The target is a DUF3052 domain-containing protein.

Target sequence: MRVLALNPPAHFRALLADAPADLVWLARVAPFDCAVAFADSAKELRAIFTKLEPKLTQDGMIWIAWPKKAAATKTDLHENLVRDIGLDADLVDIKVCAIDSTWSGLKFVRRVRDRVKS

Starting antibody Fv, numbered sequentially along each chain: VH: QVQLQQSGPELVRPGVSVKISCKGSGYILSKGGLHWVKQSHAESLEWIGVIYIRVGRTNYNQKFKDKATMTVDISSSTAYLELARLTSEDSAIYYCARLISPLTDEGYWGQGTLVTVSS VL: DIVMTQTPKFLLVSAGDKVTITCKASQSVGEFVTWYQQKPGQSPKLLIYYASERYAGVPDRFTGSGYGTDFTFTISTVQAEDLAVYFCQQYWNSPYTFGGGTKVEIK

Co-folded model of the target and the binder:
């Protein structure tokens, strides 16, 4: 599984030390199976989708992480806005969760009917 | 030369339905969201909703949920707005529009379709 | 629904005058405000997005500013061709509501 991390906070990089050894971490944007992208503005998030969507594999996923309202980092992002930006990038959200005490996450995938005919 | 071309004016009686088309050129209707807007008067614009073309999802202004139905035919690059059970309050100009999005920094509006509901 | 209160409703000005239009949102919308120009018989045209970003090809006399609830659109030196109705729209959260419009006429 090829994995890409964009803008990860220091705490997230520490958690990567416990990651499964069979993951291949990409140093730069290339075709990927899984991405985790951290964003604290809608402008940044739009740029992230523009960069990542063309490189997402047919069965791959993109996790978007944004600061919770209680977090010290201020953001113009909220769940419905993150969802709308992802839908506008032709991806569907299939799971929301708290990534940790600071970050909310939303998982995006290609719609199944869009995968086979690339 | 990306543009949105809408169907012509409609003059209809109360109680019928009308279906407005919006044909996109180039890639404009191959991805992202397409919005519909109602203009009742020169200074009255109302957002009807958005259809996300590839994923097939819709988000309607609750005010229009029982009035309007948005669809798209990707193969013909044509989007549709159907208005049901027309009354004189539905007389307006209806626009399709591409708004600013993550995949495009372009904002294009169709030329508008005048719907007149005669008494 | 987020209410966008746009003022004034009408301006009669001379060529060369400064035009100032405001929109006030009923709750914070961050920078997610667009400004449109609609000339008589035409569809709306995008002028400003993200509150202050000028769309490609829009003359420098058109500017926007604001964040949160209070937004301002300015035409620094109005020209005869600027006769139009101007609208703000928030796109922070659906429904993506418009202001009530400002009709600008030139003497």
């Amino acid at each position: 599984m090829r994995v890409l991390a964009l803008n990860p906070p220091a705490h997230f990089r520490a958690l990567l030390a416990d990651a499964p050894a069979d993951l291949v971490w990409l140093a730069r944007v290339a075709p990927f199976d899984c991405a985790v992208a951290f964003a604290d503005s809608a402008k940044e998030l739009r740029a992230i989708f523009t960069k990542l969507e063309p490189k997402l594999t047919q069965d791959g996923m993109i996790w978007i992480a944004w600061p919770k309202k209680a977090a010290a980092t201020k953001t113009d992002l909220h769940e419905n806005l993150v969802r709308d930006i992802g839908l506008d990038a032709d991806l569907v959200d299939i799971k929301v969760c708290a990534i940790d005490s600071t970050w909310s996450g939303l998982k995006f995938v290609r719609r199944v009917r869009d995968r086979v005919k690339s | 030369q990306v543009q949105l071309q809408q169907s012509g004016p409609e003059l209809v009686r109360p109680g019928v339905s009308v279906k407005i088309s919006c044909k996109g050129s180039g890639y404009i209707l191959s991805k992202g969201g397409l919005h519909w807007v109602k203009q009742s008067h020169a200074e009255s614009l109302e957002w009807i909703g958005v259809i996300y073309i590839r994923v097939g999802r819709t988000n309607y202004n609750q005010k229009f949920k029982d009035k309007a139905t948005m669809t798209v035919d990707i193969s013909s690059s044509t989007a549709y707005l159907e208005l049901a059970r027309l009354t004189s309050e539905d007389s307006a100009i209806y626009y399709c529009a591409r708004l600013i999005s993550p995949l495009t920094d372009e904002g294009y509006w169709g030329q508008g379709t005048l719907v007149t509901v005669s008494s | 629904d987020i209410v966008m209160t746009q003022t004034p409703k009408f301006l009669l000005v001379s060529a060369g005058d400064k035009v100032t239009i405001t929109c006030k949102a009923s709750q914070s919308v961050g920078e997610f405000v667009t400004w449109y120009q609609q000339k008589p018989g035409q569809s709306p045209k995008l002028l400003i997005y993200y509150a202050s970003e000028r769309y490609a090809g829009v003359p420098d006399r058109f500017t926007g500013s604001g964040y949160g609830t209070d937004f301002t659109f300015t035409i620094s030196t109005v020209q005869a061709e600027d006769l139009a109705v101007y609208f703000c729209q928030q796109y922070w959260n659906s429904p993506y509501t418009f202001g009530g419009g400002t009709k600008v006429e030139i003497k």

Every structure and binding outcome here is a computed prediction, with nothing measured at the bench.

## Lysine at heavy 57

All told, the mutant with lysine in place of heavy Arg57 is predicted to bind more weakly than the starting design. The arginine, in CDR-H2, lies against target Leu87 and forms a salt bridge with target Asp93. With lysine, the complex cannot be placed reliably. Positive charge alone appears insufficient, perhaps because arginine's reach and broad guanidinium group matter. The starting sequence remains the working design.

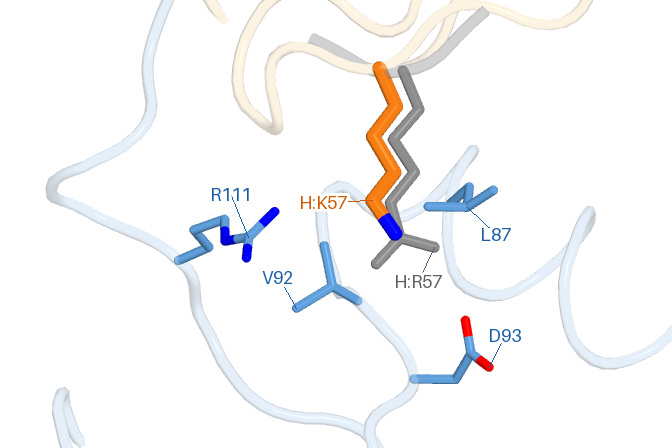
Lysine (orange) in place of heavy Arg57 (gray), with target Leu87, Val92, Asp93 and Arg111 in blue. Only one of the repeated predictions is pictured each time, with dashes for its possible hydrogen bonds; the discussion ignores those that don't recur across predictions.

## Isoleucine at light 96

Assessed for binding, the mutant with isoleucine in place of light Tyr96 is predicted to hold the target less strongly than the working design. The CDR-L3 tyrosine hydrogen-bonds to target Asp84, whereas the mutant has no dependable binding geometry. The swap removes both a hydroxyl and a flat ring, so this comparison cannot say which matters. It is not kept.

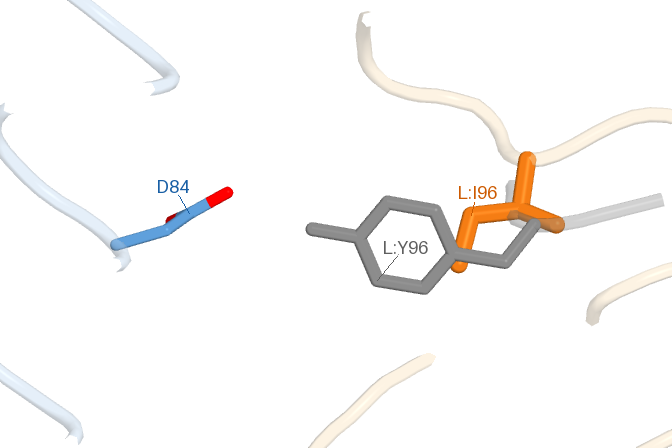
Isoleucine in place of light Tyr96, shown with target Asp84.

## Asparagine at light 50

For asparagine in place of light Tyr50, predicted binding moves in no clear direction. The hydrogen bond from this CDR-L2 position to target Arg46 dwindles to a glancing contact. Meanwhile, light Glu31 no longer sits close to the like-charged target Asp76. The two changes may offset each other, or the bond may contribute little. Tyrosine stays.

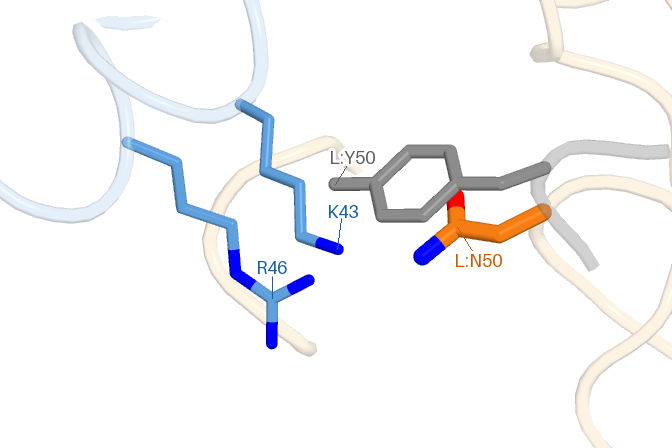
Asparagine in place of light Tyr50, with target Lys43 and Arg46.

## Phenylalanine at light 30

The predicted effect of phenylalanine in place of light Gly30, judged against the working design, is an improvement in binding. Glycine at this CDR-L1 position makes no consistent contact, while the new ring rests against target Thr75 and Asp76. Light Trp92 also trades its packing against target Asp76 for a hydrogen bond to that residue's backbone. The gain plausibly comes from covering more surface, and the swap joins the working design.

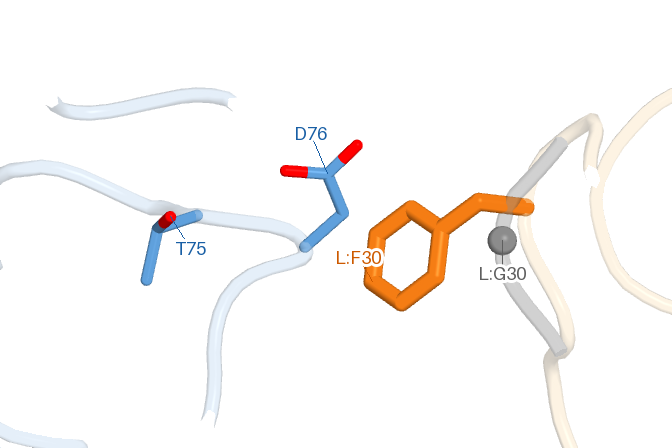
Phenylalanine in place of light Gly30, with target Thr75 and Asp76.

## Tyrosine at heavy 57

Overall, the mutant with tyrosine in place of heavy Arg57 is expected to bind more weakly. Tyrosine keeps the contact with target Leu87 and removes a positive charge near target Arg83, but gives up the salt bridge to target Asp93. Light Tyr50 also loses contact with target Lys43. Together with the lysine result, this suggests the site prefers a positive charge in arginine's particular shape. Arginine stays.

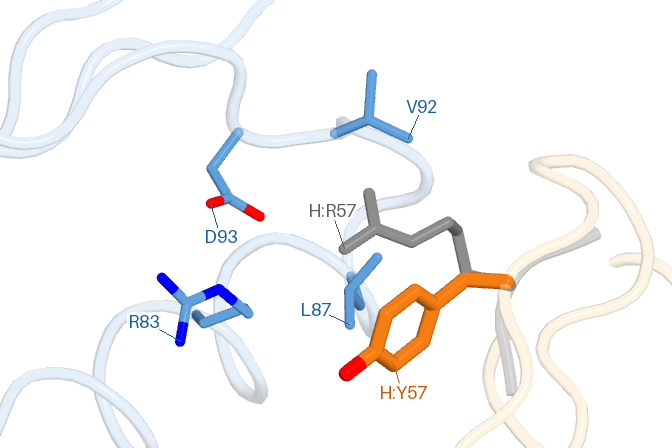
Tyrosine in place of heavy Arg57, with target Arg83, Leu87, Val92 and Asp93.

## Valine at heavy 103

With valine in place of heavy Leu103, the mutant is predicted to bind about as strongly as the working design. Leucine, in CDR-H3, meets target Asp88 and Ala89, and the shorter valine reaches only the alanine. Neighbouring heavy Pro102 also loses its backbone hydrogen bond to target Arg46. These losses seem to cost little, but the swap offers no gain and is not adopted.

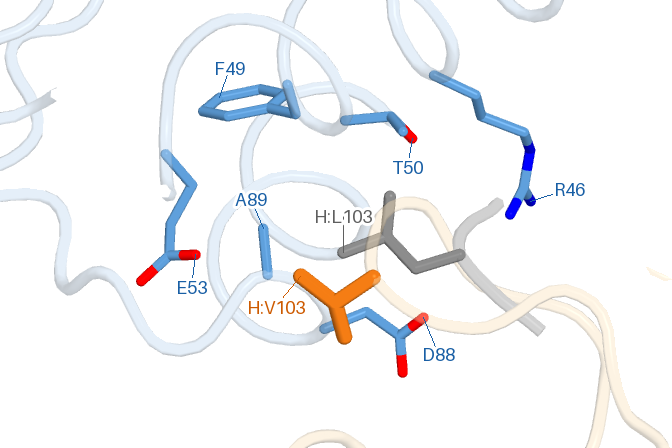
Valine in place of heavy Leu103, with target residues including Arg46, Phe49, Asp88 and Ala89.

## Aspartate at heavy 33

For aspartate in place of heavy Gly33, the direction of predicted binding is steeply downward. This CDR-H1 glycine hydrogen-bonds through its backbone to target Asp88, and the mutant finds no convincing fit. Such a close approach probably leaves little room for a side chain, especially one that brings a negative charge up to another. Glycine is retained.

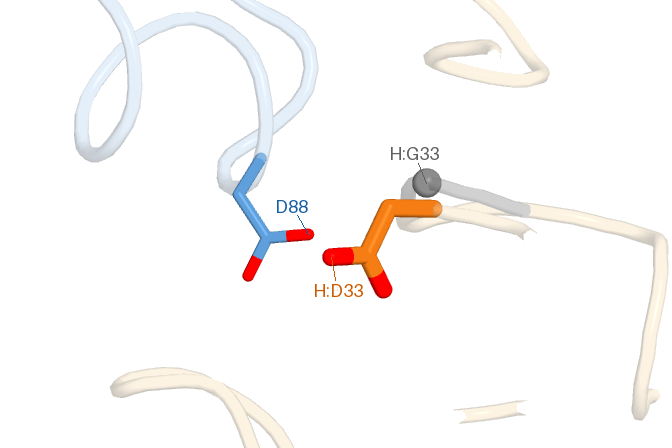
Aspartate in place of heavy Gly33, with target Asp88.

## Histidine at light 96

Judged against the working design, histidine in place of light Tyr96 improves predicted binding. The hydrogen bond to target Asp84 disappears, histidine makes no lasting target contact, and light Tyr50 loses its contact with target Lys43. The contacts therefore do not explain the gain. Since isoleucine fares worse here, a flat ring may help support the surrounding loops, though that is only an inference. Histidine is carried forward alongside light Phe30.

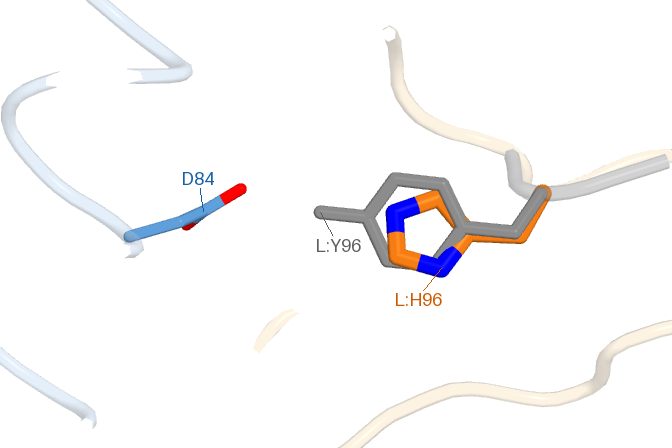
Histidine in place of light Tyr96, shown with target Asp84.

## Tyrosine at heavy 55

All told, the mutant with tyrosine in place of heavy Val55 is predicted to bind far more weakly. This CDR-H2 valine nestles against target Asp90, Leu91 and Val92, while its backbone hydrogen-bonds to target Arg111. No trustworthy arrangement emerges for the mutant. The likely problem is size, since a large ring in a snug site could displace the backbone as well. Valine stays.

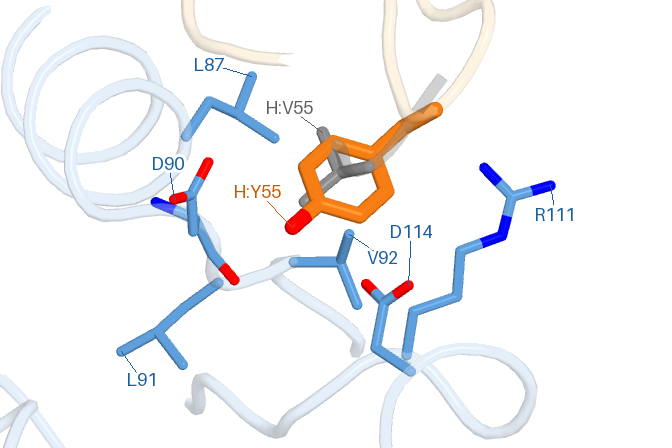
Tyrosine in place of heavy Val55, with target residues including Asp90, Leu91, Val92 and Arg111.

## Methionine at heavy 103

With methionine in place of heavy Leu103, computed binding is stronger than in the working design. At this stage leucine touches target Arg46, Asp88 and Ala89. Methionine keeps those contacts and extends to target Phe49 and Ile85, while heavy Tyr52 gains packing against target Asp84. The longer, flexible side chain appears to reach hydrophobic surface that branched leucine and valine miss. The swap enters the working design.

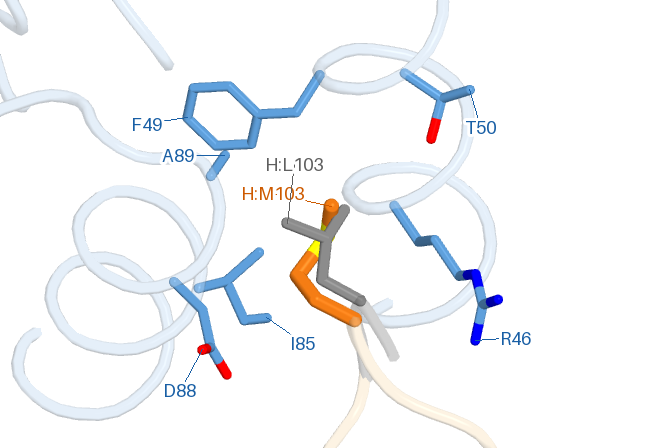
Methionine in place of heavy Leu103, with target Arg46, Phe49, Thr50, Ile85, Asp88 and Ala89.

## Tryptophan at heavy 56

For tryptophan in place of heavy Gly56, predicted binding stays roughly level. The CDR-H2 glycine only grazes target Arg111 and Arg113, and tryptophan merely brushes the former. The large ring seems to be accommodated without finding useful surface, so the working design keeps glycine.

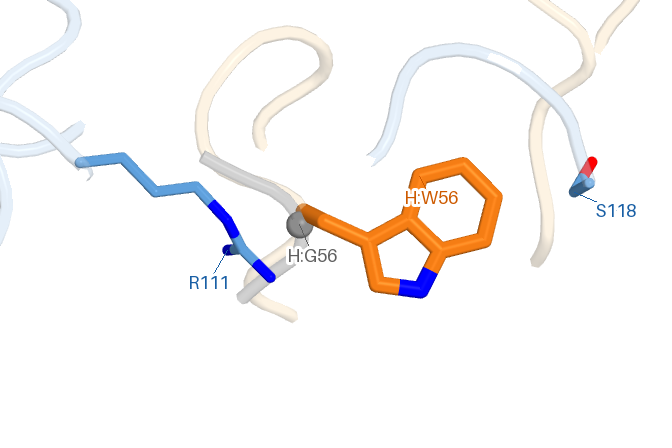
Tryptophan in place of heavy Gly56, with target Arg111 and Ser118.

## Tyrosine at light 30

The effect of tyrosine in place of light Phe30 on modelled binding is about neutral. Both rings lie against target Thr75 and Asp76, and tyrosine adds a hydrogen bond to the threonine's backbone. That bond may only repay the cost of taking a hydroxyl out of water, leaving the ring as the useful feature. Phenylalanine stays.

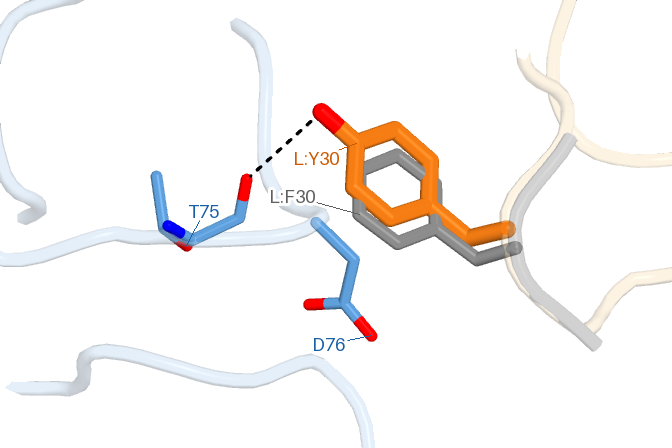
Tyrosine in place of light Phe30, with target Thr75 and Asp76.

## Threonine at heavy 31

On balance, the mutant with threonine in place of heavy Lys31 is predicted to bind much as the working design does. The CDR-H1 lysine makes only faint contact with target Asp90, whereas threonine hydrogen-bonds to it. Losing a positive charge near this acidic residue may cancel the benefit. The swap is not carried forward.

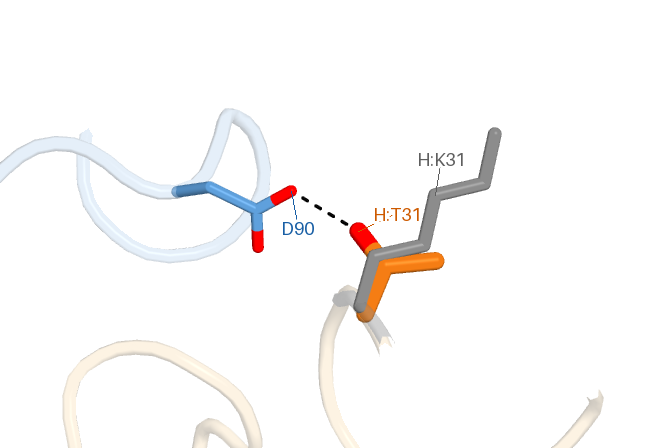
Threonine in place of heavy Lys31, with target Asp90.

## Phenylalanine at heavy 52

With phenylalanine in place of heavy Tyr52, the mutant is expected to bind less strongly than the working design. The CDR-H2 ring still sits against target Asp84, Leu87 and Asp88, but the hydrogen bond to target Asp84 is gone. Because only the hydroxyl is removed and the packing survives, that bond is the likely source of the difference. Tyrosine is retained.

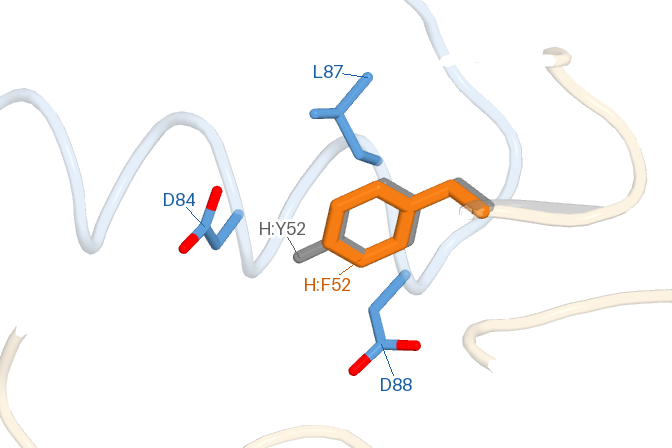
Phenylalanine in place of heavy Tyr52, with target Asp84, Leu87 and Asp88.

## Glutamate at heavy 103

For glutamate in place of heavy Met103, predicted binding turns sharply downward. Methionine's packing, including that with target Phe49 and Ile85, gives way to a negative charge close to target Asp88. Heavy Pro102 loses its backbone hydrogen bond to target Arg46 and its contact with target Ile85, and heavy Tyr52 loses its bond to target Asp84. Repulsion in a partly hydrophobic site probably unsettles the neighbouring interface. Methionine stays.

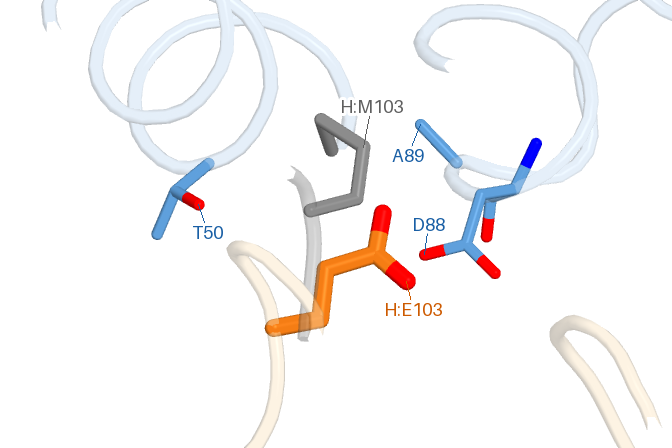
Glutamate in place of heavy Met103, with the old binder laid onto the new pose and target Thr50, Asp88 and Ala89 drawn.

## Lysine at heavy 52

The predicted effect of lysine in place of heavy Tyr52 is a large reduction in binding. Tyrosine hydrogen-bonds to target Asp84 and lies across it and target Leu87 and Asp88, while the mutant's placement is uncertain. Although lysine complements the nearby acids in charge, it lacks both ring and hydroxyl, which may explain why it costs more than phenylalanine. The swap is dropped.

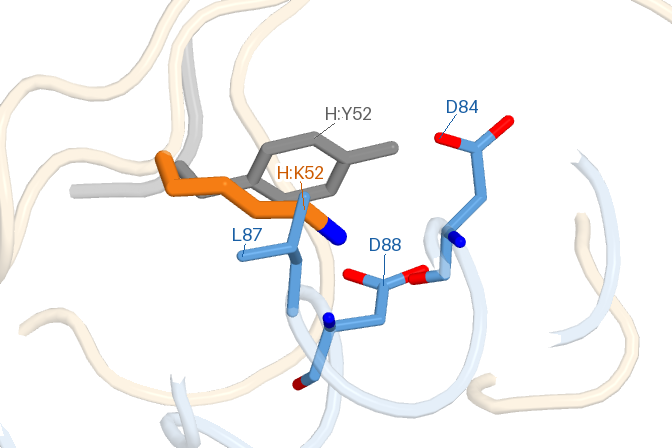
Lysine in place of heavy Tyr52, with the mutant laid onto the earlier design's pose and target Asp84, Leu87 and Asp88 drawn.

## Tyrosine at light 92

Overall, the mutant with tyrosine in place of light Trp92 shows little difference in predicted binding. In CDR-L3, either residue contacts target His78 and hydrogen-bonds to the backbone of target Asp76. Tyrosine adds packing against target Asp76 and Leu81, but its own backbone no longer bonds to target His78. Heavy Tyr52 also loses its hold on target Asp84, and light Phe30 its contact with target Thr75. Gains and losses appear to balance, and tryptophan stays.

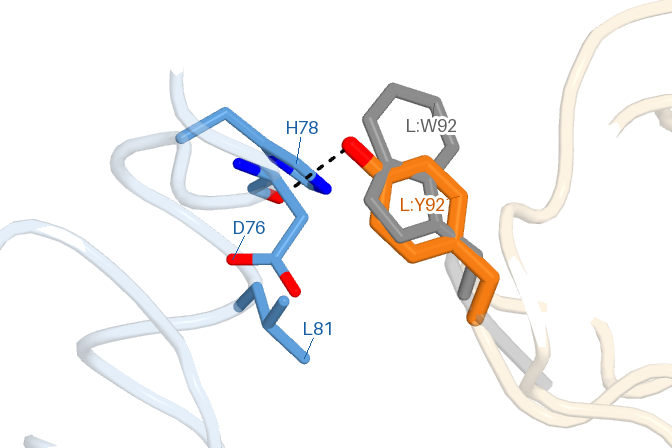
Tyrosine in place of light Trp92, with target Asp76, His78 and Leu81.

## The resulting design

The best design carries phenylalanine in place of light Gly30, histidine in place of light Tyr96 and methionine in place of heavy Leu103. It is predicted to bind far more strongly than the starting design, and its interface is modelled with confidence.

Final sequence: VH: QVQLQQSGPELVRPGVSVKISCKGSGYILSKGGLHWVKQSHAESLEWIGVIYIRVGRTNYNQKFKDKATMTVDISSSTAYLELARLTSEDSAIYYCARLISPMTDEGYWGQGTLVTVSS VL: DIVMTQTPKFLLVSAGDKVTITCKASQSVFEFVTWYQQKPGQSPKLLIYYASERYAGVPDRFTGSGYGTDFTFTISTVQAEDLAVYFCQQYWNSPHTFGGGTKVEIK

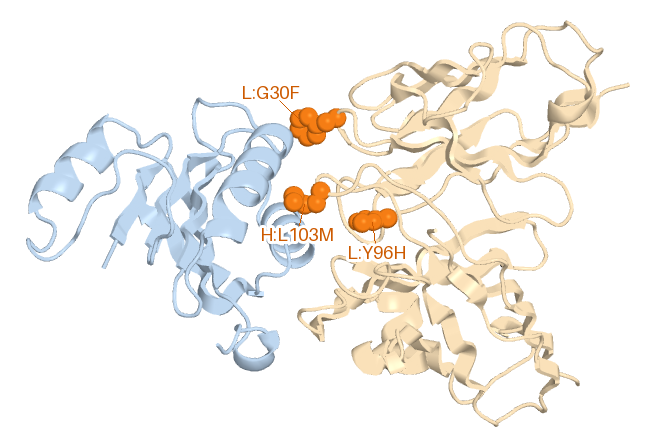
The whole final complex, with the target pale blue, the binder pale orange and the side chains that differ from the start as orange spheres.

## What this target wants

The predictions favor a heavy chain fitted closely to the acid-rich stretch from target Asp84 to Asp93. They prefer tyrosine at heavy 52 for both ring and hydroxyl, and arginine at heavy 57 to pair with target Asp93. Glycine at heavy 33 and compact valine at heavy 55 suit places where the binder's backbone bonds to the target. At heavy 103, they favor a long, flexible, nonpolar side chain that reaches target Phe49 and Ile85.

On the light chain, the predictions favor an aromatic ring at position 30, against target Thr75 and Asp76, and accept tryptophan or tyrosine at 92, beside target His78. Histidine is preferred at light 96, for reasons the contacts leave open. Light 50, heavy 31 and heavy 56 tolerate the swaps tried without benefiting.

The predictions argue most strongly against acidic side chains near target Asp88, a bulky ring at heavy 55 and lysine at heavy 52. An added hydrogen bond or a complementary charge does not by itself improve predicted binding, and the gains that the contacts can explain come with added packing.